# Mutating an antibody Fv against a MoaD/ThiS family protein

A tryptophan on a strand marked the site studied here, on a MoaD/ThiS family protein from the TACK group. Around it lay a phenylalanine, an arginine and several acidic residues.

Target sequence: MRETIKVSIAGDDVELPANTRLSDLYDLLGFSRWEILLLINGKPCSDDRYLEEGDLITWIRITYHESPVRDG

Starting Fv: VH: EVQLVQSGAEVKKPGSSVKVSCKASGYTFSQHPLSWVRQAPGQGLEWMGEILANTDSTYYAQKFQGRVTITADESTSTAYMELSSLRSEDTAVYYCARLSVKLGLALDYWGQGTLVTVSS VL: NFMLTQPHSVSESPGKTVTISCTRSSGPISGPRLQWYQQRPGSAPTTVIYRANKRPSGVPDRFSGSIDSSSNSASLTISGLKTEDEADYYCQSGDYSFSDYVFGGGTKLTVL

This is the structural model for those sequences.
């Protein structure tokens, strides 16, 4: 019956297919797994984790050459 | 209604710094990434960097690494962009713009722009 | 790093159709992070196409977008041209290495 789920990605409500996995979001958003870590409800999760209704998705950027400058 | 309101125009000398503010309203400021984009007179758009306030993360375009600092004050819903060691080629309109994930990471709301003029 | 190349200008008559190209210099062009912006003189840009072929609410259906993988390019097509469509148009995509936003050089559309 349910064909879609609603999640929040960086403050936007987004409808996705009910069988969407975390790994699918990298392709959908065009993010590099070398540069971006997606978080579900503030926590890193397995790539195989299915998204669930109401999940809160955010990210951090990863850099290993020179740390980004953070002020604040 | 989402609004981004920027500080007024500035005239600066080479070698100095400028700090442009961007006050957000109409949405939860900390939850949406905010980018800074500049446009030199008669030229195209150039992305400078972004801040993701809810993860305390900032990211800078390689061209500006070391000269740009982007910060945010969640209590006032205001972002700041500081560009140091100014040169005449930094003369541009500076925009803040909100990133929208539902629009494929497009910048969906833009501030009015802030003209920064760097003259000797 | 990659570049997005657009023609410097295009022109066409009211009621006709124009297509503005956006060619990526290296690496495959990516639909999920490909946007088109319209900028009228003195104004900030606005989004007219996202994810290569989607329209935000309020953008007329005469605006459309496409990808051609064989030429590694995106296209913005505006049919039924109106004088109000006269503006600069920018394509934009991301740089996967640092998630940077890369803009094309812009195309001035003149409606004659």
């Amino acid at each position: 019956m349910r064909e879609t789920i609603k999640v929040s990605i960086a403050g936007d409500d987004v409808e996705l297919p009910a069988n969407t996995r975390l790994s699918d979001l990298y392709d959908l958003l065009g993010f590099s797994r070398w540069e971006i870590l997606l978080l579900i409800n503030g926590k890193p999760c397995s790539d195989d984790r299915y998204l669930e209704e109401g999940d809160l998705i955010t990210w951090i950027r990863i850099t290993y050459h020179e740390s980004p400058v953070r002020d604040g | 209604e989402v609004q981004l309101v920027q500080s007024g125009a500035e005239v600066k000398k080479p070698g100095s710094s400028v700090k442009v503010s961007c006050k957000a309203s109409g949405y939860t400021f900390s939850q949406h990434p905010l980018s800074w984009v500049r446009q030199a007179p008669g030229q195209g758009l150039e992305w400078m960097g972004e801040i993701l306030a809810n993860t305390d993360s900032t990211y800078y375009a390689q061209k500006f690494q070391g000269r740009v600092t982007i910060t945010a004050d969640e209590s006032t819903s205001t972002a700041y962009m500081e560009l140091s060691s100014l040169r005449s080629e930094d003369t541009a309109v500076y925009y803040c713009a909100r990133l929208s994930v539902k629009l494929g990471l497009a910048l969906d709301y833009w501030g009015q722009g802030t003209l920064v003029t760097v003259s000797s | 790093n990659f570049m997005l190349t657009q023609p410097h200008s295009v022109s066409e008559s009211p009621g006709k159709t124009v297509t503005i190209s956006c060619t990526r210099s290296s690496g495959p062009i990516s639909g999920p992070r490909l946007q088109w912006y319209q900028q009228r003189p003195g104004s900030a840009p606005t989004t007219v196409i996202y994810r290569a072929n989607k329209r935000p609410s309020g953008v007329p259906d005469r605006f459309s977008g496409s990808i051609d993988s064989s030429s590694n390019s995106a296209s913005l097509t505006i049919s039924g041209l109106k004088t109000e469509d006269e503006a600069d148009y920018y394509c934009q995509s991301g740089d996967y290495s640092f998630s940077d936003y890369v803009f094309g050089g812009g195309t001035k559309l003149t409606v004659l």

All structures were computed, and all binding effects were predicted from them rather than measured. Numbering ran sequentially along each chain. Each step modified the reference, the best design so far, and only improvements were carried forward.

## Step 1: Heavy-chain leucine 105 to threonine

Leu105 rested against target Phe31. The threonine variant's predicted affinity sank far below the reference. No reliable pose emerged, but a shorter, more polar side chain plausibly covered the aromatic ring poorly.

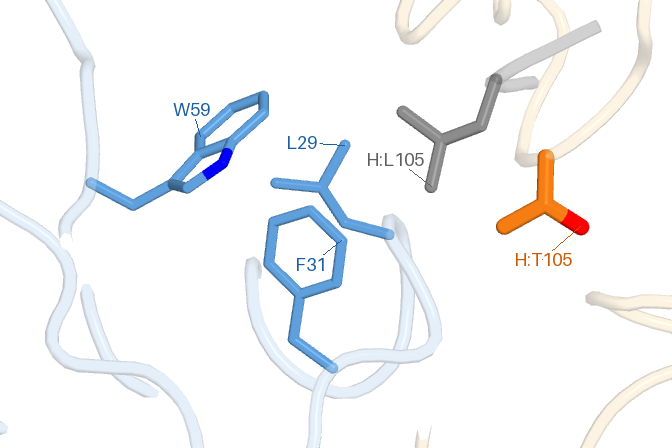
Heavy-chain leucine 105 (gray) to threonine (orange), with target Leu29, Phe31 and Trp59 in blue. Throughout, dashed lines are the polar contacts of just the one model drawn; the text follows the consensus of the predictions, so the two can differ.

## Step 2: Light-chain tyrosine 96 to serine

Tyr96 also lay against target Phe31. Computationally, the serine variant bound more favorably, and it became the reference. Ser96 only grazed target Ser32 and Glu35, but the pose shifted: heavy-chain Ser57 reached target Ile60 and the Arg61 backbone, and heavy-chain Val101 met target Leu29. Removing bulk may have let the Fv settle better.

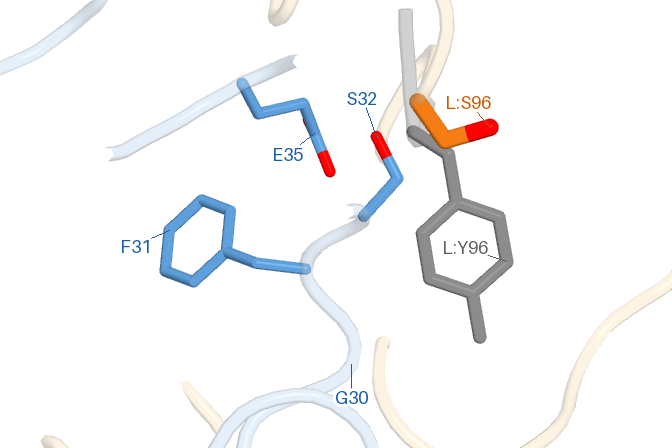
Light-chain tyrosine 96 to serine, with target Gly30, Phe31, Ser32 and Glu35.

## Step 3: Light-chain aspartate 100 to glutamate

Asp100 had no lasting target contact. The mutation pushed predicted binding downward. Glu100 brushed target Arg61, while heavy-chain Leu52 and Ser57 lost contacts along target Trp59 to Arg61, suggesting that the longer acid disturbed the neighboring fit.

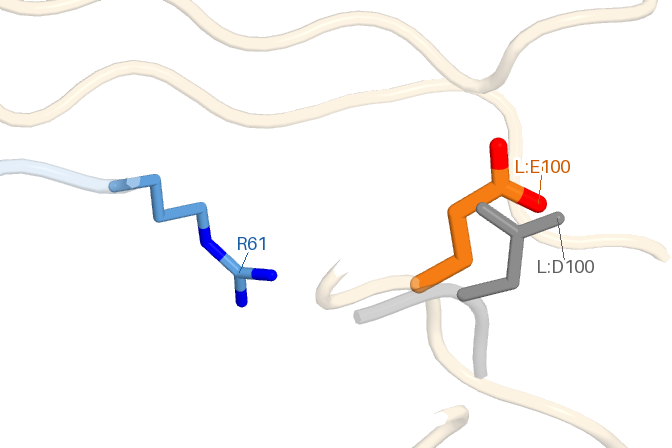
Light-chain aspartate 100 to glutamate, with target Arg61.

## Step 4: Heavy-chain histidine 32 and proline 33 to tyrosines

His32 touched target Gly11, and Pro33 touched target Ala10 and Trp59. The double mutant was predicted to bind tighter and was kept. Tyr32 packed against target Gly11 and Asp12 and hydrogen-bonded to both. Tyr33 preserved proline's contacts and added a hydrogen bond to the Trp59 backbone. Rings combining packing with hydrogen bonding apparently suited this surface, though neither mutation was tested alone.

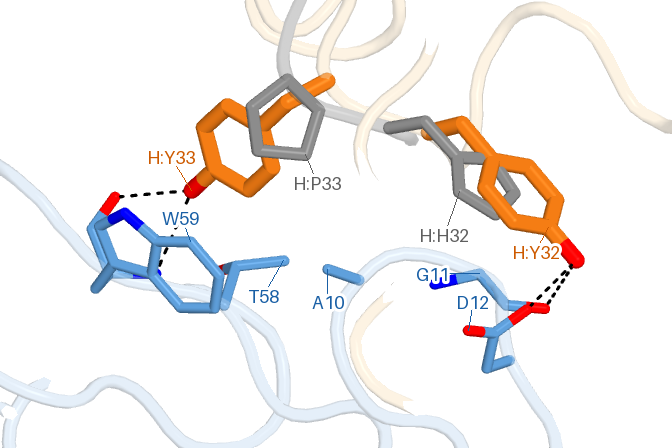
Heavy-chain histidine 32 and proline 33 to tyrosines, with target Ala10, Gly11, Asp12 and Trp59.

## Step 5: Heavy-chain alanine 53 to leucine and leucine 105 to asparagine

Ala53 made no steady contact, whereas Leu105 lay against target Phe31 and Trp59. Predicted affinity fell far below the reference. Leu53 found no partner; Asn105 kept Phe31 and hydrogen-bonded to the target Leu29 backbone, but lost Trp59. Together with step 1, this suggested that position 105 needed hydrophobic bulk.

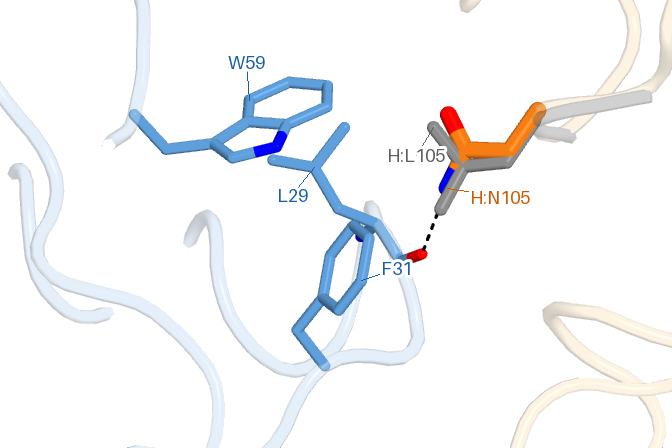
Heavy-chain leucine 105 to asparagine, with target Leu29, Phe31 and Trp59.

## Step 6: Heavy-chain tyrosine 32 to histidine and light-chain arginine 33 to phenylalanine

Tyr32 held target Gly11 and Asp12; Arg33 lay on target Gly30 and Phe31 and salt-bridged Glu35. Computed binding was much less favorable. His32 kept only some of tyrosine's contacts, and Phe33 made no steady ones. Losing the charge pair probably hurt, although both mutations could have contributed.

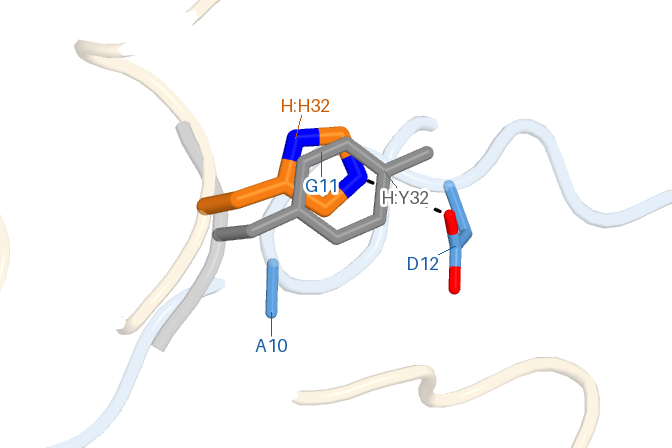
Heavy-chain tyrosine 32 to histidine, with target Ala10, Gly11 and Asp12.

## Step 7: Light-chain lysine 54 to glutamate

Lys54 had no regular target partner. The charge reversal left predicted binding about level and was not kept. Glu54 also stayed unengaged. In a shifted pose, light-chain Arg33 gained a hydrogen bond to the target backbone while light-chain Arg51 lost one, perhaps an even trade.

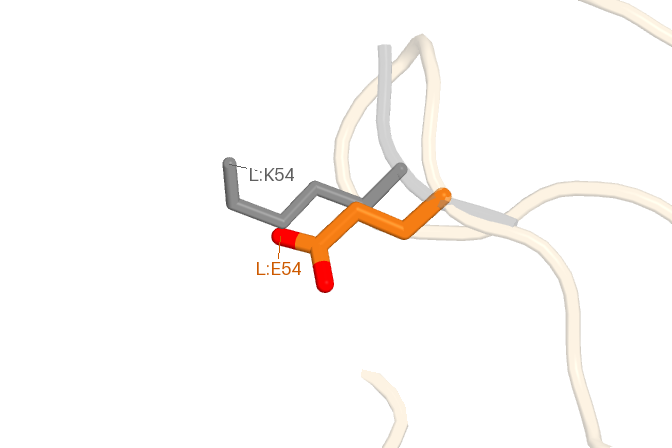
Light-chain lysine 54 to glutamate, with no target residue near enough to draw.

## Step 8: Heavy-chain glutamine 31 to aspartate and tyrosine 33 to proline

Gln31 bonded backbone to backbone with target Gly11, and Tyr33 engaged target Ala10 and Trp59. The variant was predicted to bind far more loosely. Asp31 kept the Gly11 bond and Pro33 still packed, but the pose shifted. Proline could not supply tyrosine's hydrogen bond to Trp59, a likely part of the cost.

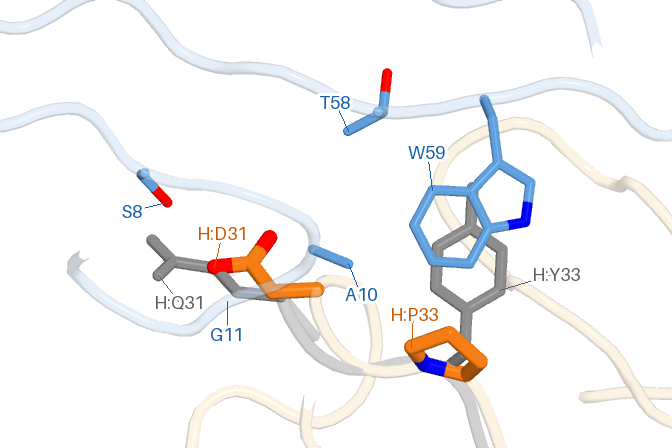
Heavy-chain glutamine 31 to aspartate and tyrosine 33 to proline, with target Ala10, Gly11 and Trp59.

## Step 9: Heavy-chain glutamine 31 to lysine and tyrosine 33 to valine

The same contacts with target Ala10, Gly11 and Trp59 were in play. Predicted affinity dropped far below the reference. The Fv moved, Lys31 only skimmed Ala10 and Gly11, and Val33 retained just the Trp59 packing. Valine presumably lacked tyrosine's reach and hydrogen-bonding ability.

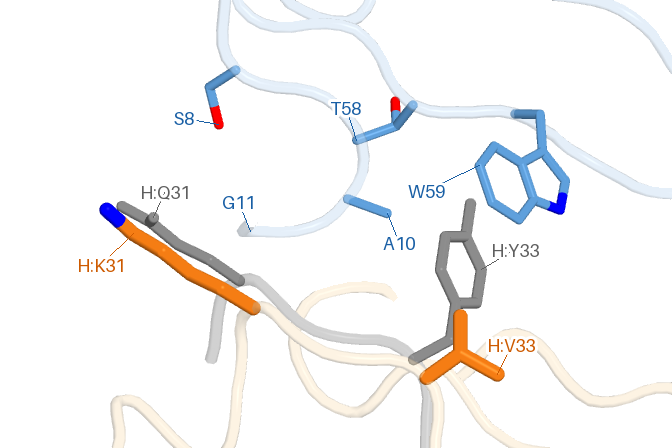
Heavy-chain glutamine 31 to lysine and tyrosine 33 to valine, with target Ala10, Gly11 and Trp59.

## Step 10: Light-chain proline 32 to lysine and tyrosine 101 to methionine

Pro32 grazed target Gly30, and Tyr101 grazed target Arg61. Computationally, this variant bound more favorably, and both mutations were kept. Lys32 packed against target Asp27 and Gly30, salt-bridged Asp27 and hydrogen-bonded to its backbone. Met101 made no lasting contact. The new charge pair was the likelier cause, though it was not isolated.

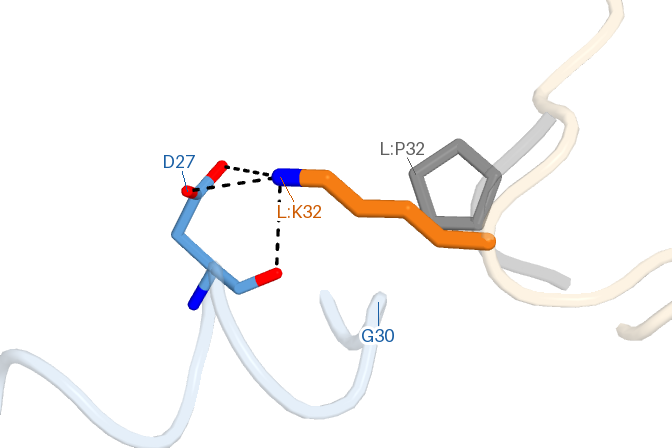
Light-chain proline 32 to lysine, with target Asp27 and Gly30.

## Step 11: Heavy-chain glutamine 31 to lysine

Gln31 still bonded to target Gly11 through its backbone. The mutation left predicted binding essentially unmoved and was set aside. Lys31 made the same bond, which required no side-chain atoms. This pointed to Val33 as the likely liability in step 9.

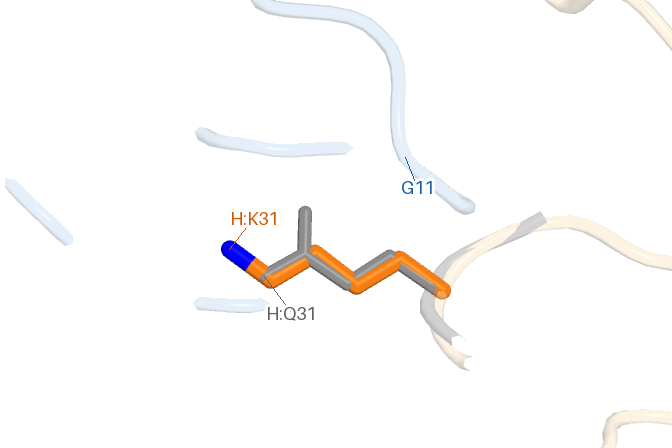
Heavy-chain glutamine 31 to lysine, with target Gly11.

## Step 12: Heavy-chain threonine 55 to valine and light-chain serine 96 to tyrosine

Thr55 had no steady contact, while Ser96 now rested on target Glu35. The prediction was looser binding. Val55 remained unengaged, and Tyr96 touched target Phe31 and Glu35. These contacts did not explain the loss, but it agreed with the preference for serine in step 2.

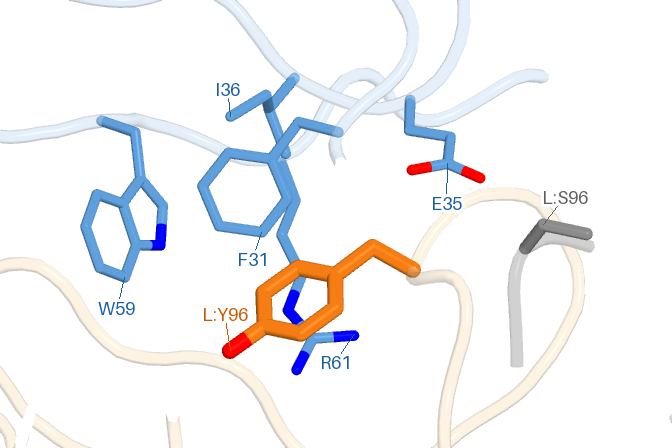
Light-chain serine 96 to tyrosine, with the old binder laid onto the new pose beside target Phe31, Glu35 and Arg61.

## Step 13: Heavy-chain leucine 99 to asparagine and light-chain arginine 51 to methionine

Leu99 pressed against target Trp59, and Arg51 hydrogen-bonded to the target Leu28 backbone. Predicted affinity sank far below the reference. The variant could not be placed reliably. Each mutation removed the chemistry its contact had used, so either might have been responsible.

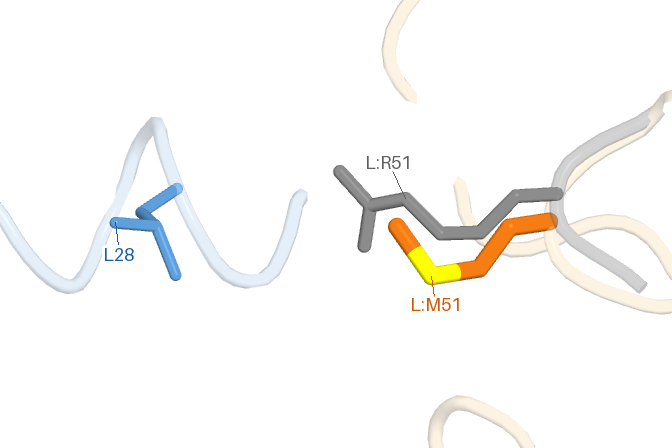
Light-chain arginine 51 to methionine, laid onto the reference pose beside target Leu28.

## Step 14: Heavy-chain glutamine 31 to tyrosine and serine 57 to valine

Gln31 bonded to target Gly11, and Ser57 lightly touched target Trp59. Computed binding was far less favorable. With no trustworthy pose, the cause remained unclear.

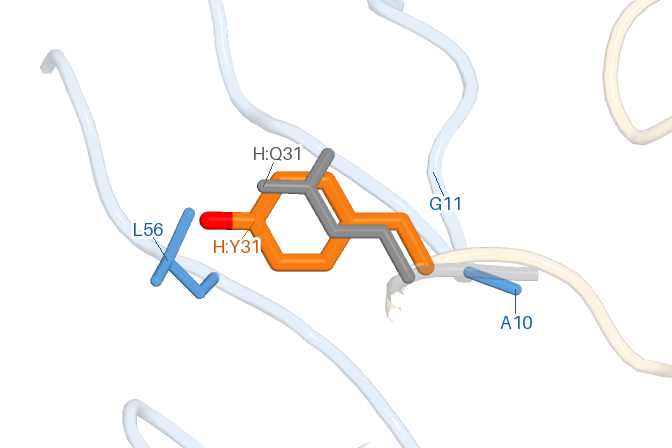
Heavy-chain glutamine 31 to tyrosine, laid onto the reference pose beside target Ala10, Gly11 and Leu56.

## Step 15: Heavy-chain tyrosine 33 to aspartate and serine 57 to arginine

Tyr33 lay against target Ala10 and Trp59, and Ser57 brushed the latter. The mutations pushed predicted binding sharply downward. No dependable pose resulted; losing the ring, or placing charges beside the tryptophan, may have been the reason.

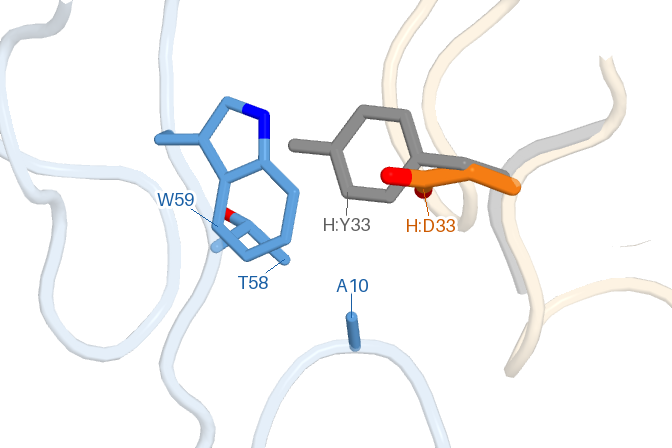
Heavy-chain tyrosine 33 to aspartate, laid onto the reference pose beside target Ala10, Thr58 and Trp59.

## Step 16: Heavy-chain tyrosine 32 to threonine and lysine 102 to arginine

Tyr32 engaged target Gly11 and Asp12, and Lys102 engaged target Asp12 and Asp13. Much looser binding was predicted. Arg102 salt-bridged Asp12 but lost Asp13, Thr32 merely skimmed target Ala10 and Gly11, and the shifted pose cost light-chain Lys32 contacts. The added salt bridge apparently could not offset these losses.

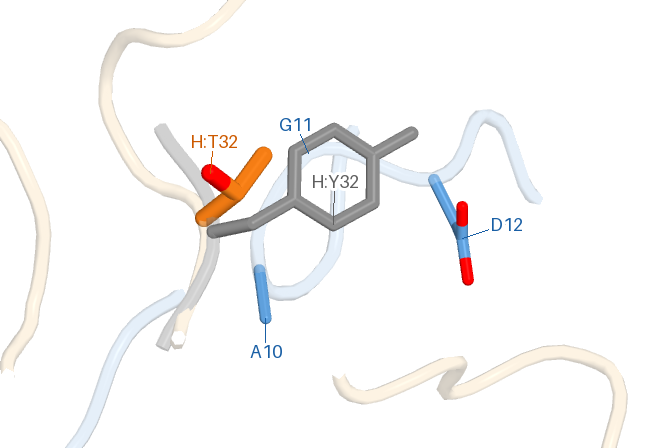
Heavy-chain tyrosine 32 to threonine, with target Ala10, Gly11 and Asp12.

## Step 17: Light-chain glycine 94 to aspartate

Gly94 made no lasting target contact. The variant's predicted affinity fell below the reference. Asp94 made none either, and light-chain Ser99 lost its hydrogen bond to the target Glu35 backbone, perhaps because the added side chain distorted the loop.

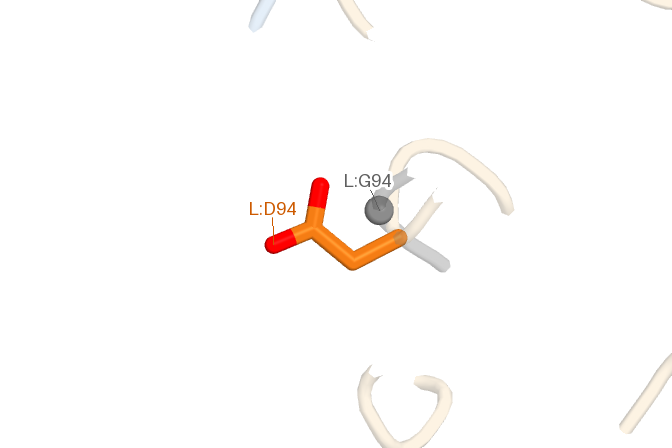
Light-chain glycine 94 to aspartate, with no target residue near enough to draw.

## What the target wanted

The best design came from step 10 and was predicted to bind far better than the start, with a confidently modelled interface. It carried heavy-chain Tyr32 and Tyr33 and light-chain Lys32, Ser96 and Met101.

Final Fv: VH: EVQLVQSGAEVKKPGSSVKVSCKASGYTFSQYYLSWVRQAPGQGLEWMGEILANTDSTYYAQKFQGRVTITADESTSTAYMELSSLRSEDTAVYYCARLSVKLGLALDYWGQGTLVTVSS VL: NFMLTQPHSVSESPGKTVTISCTRSSGPISGKRLQWYQQRPGSAPTTVIYRANKRPSGVPDRFSGSIDSSSNSASLTISGLKTEDEADYYCQSGDSSFSDMVFGGGTKLTVL

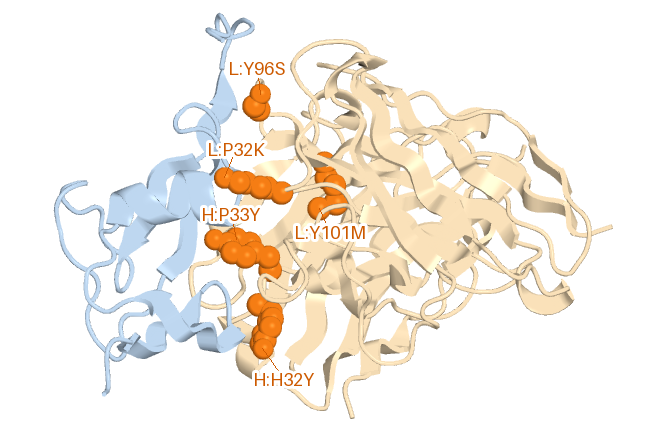
The final complex, with the target pale blue, the binder pale orange and the mutated side chains as orange spheres.

The predictions favored a hydrophobic center, with heavy-chain Leu99, Val101 and Leu105 covering target Ile9, Phe31 and Trp59. Beside it they favored tyrosines at heavy-chain 32 and 33, able both to pack and to hydrogen-bond, while heavy-chain Ser100 and Lys102 held target Asp12. Complementary charges completed the modelled interface: light-chain Lys32 and Arg33 faced target Asp27 and Glu35, and heavy-chain Glu50 faced target Arg61.

Small residues were preferred at light-chain 94 and 96, and aspartate over glutamate at light-chain 100. The predictions argued against polar replacements for the central leucines and against smaller residues in place of either heavy-chain tyrosine, even in variants that gained a hydrogen bond or salt bridge.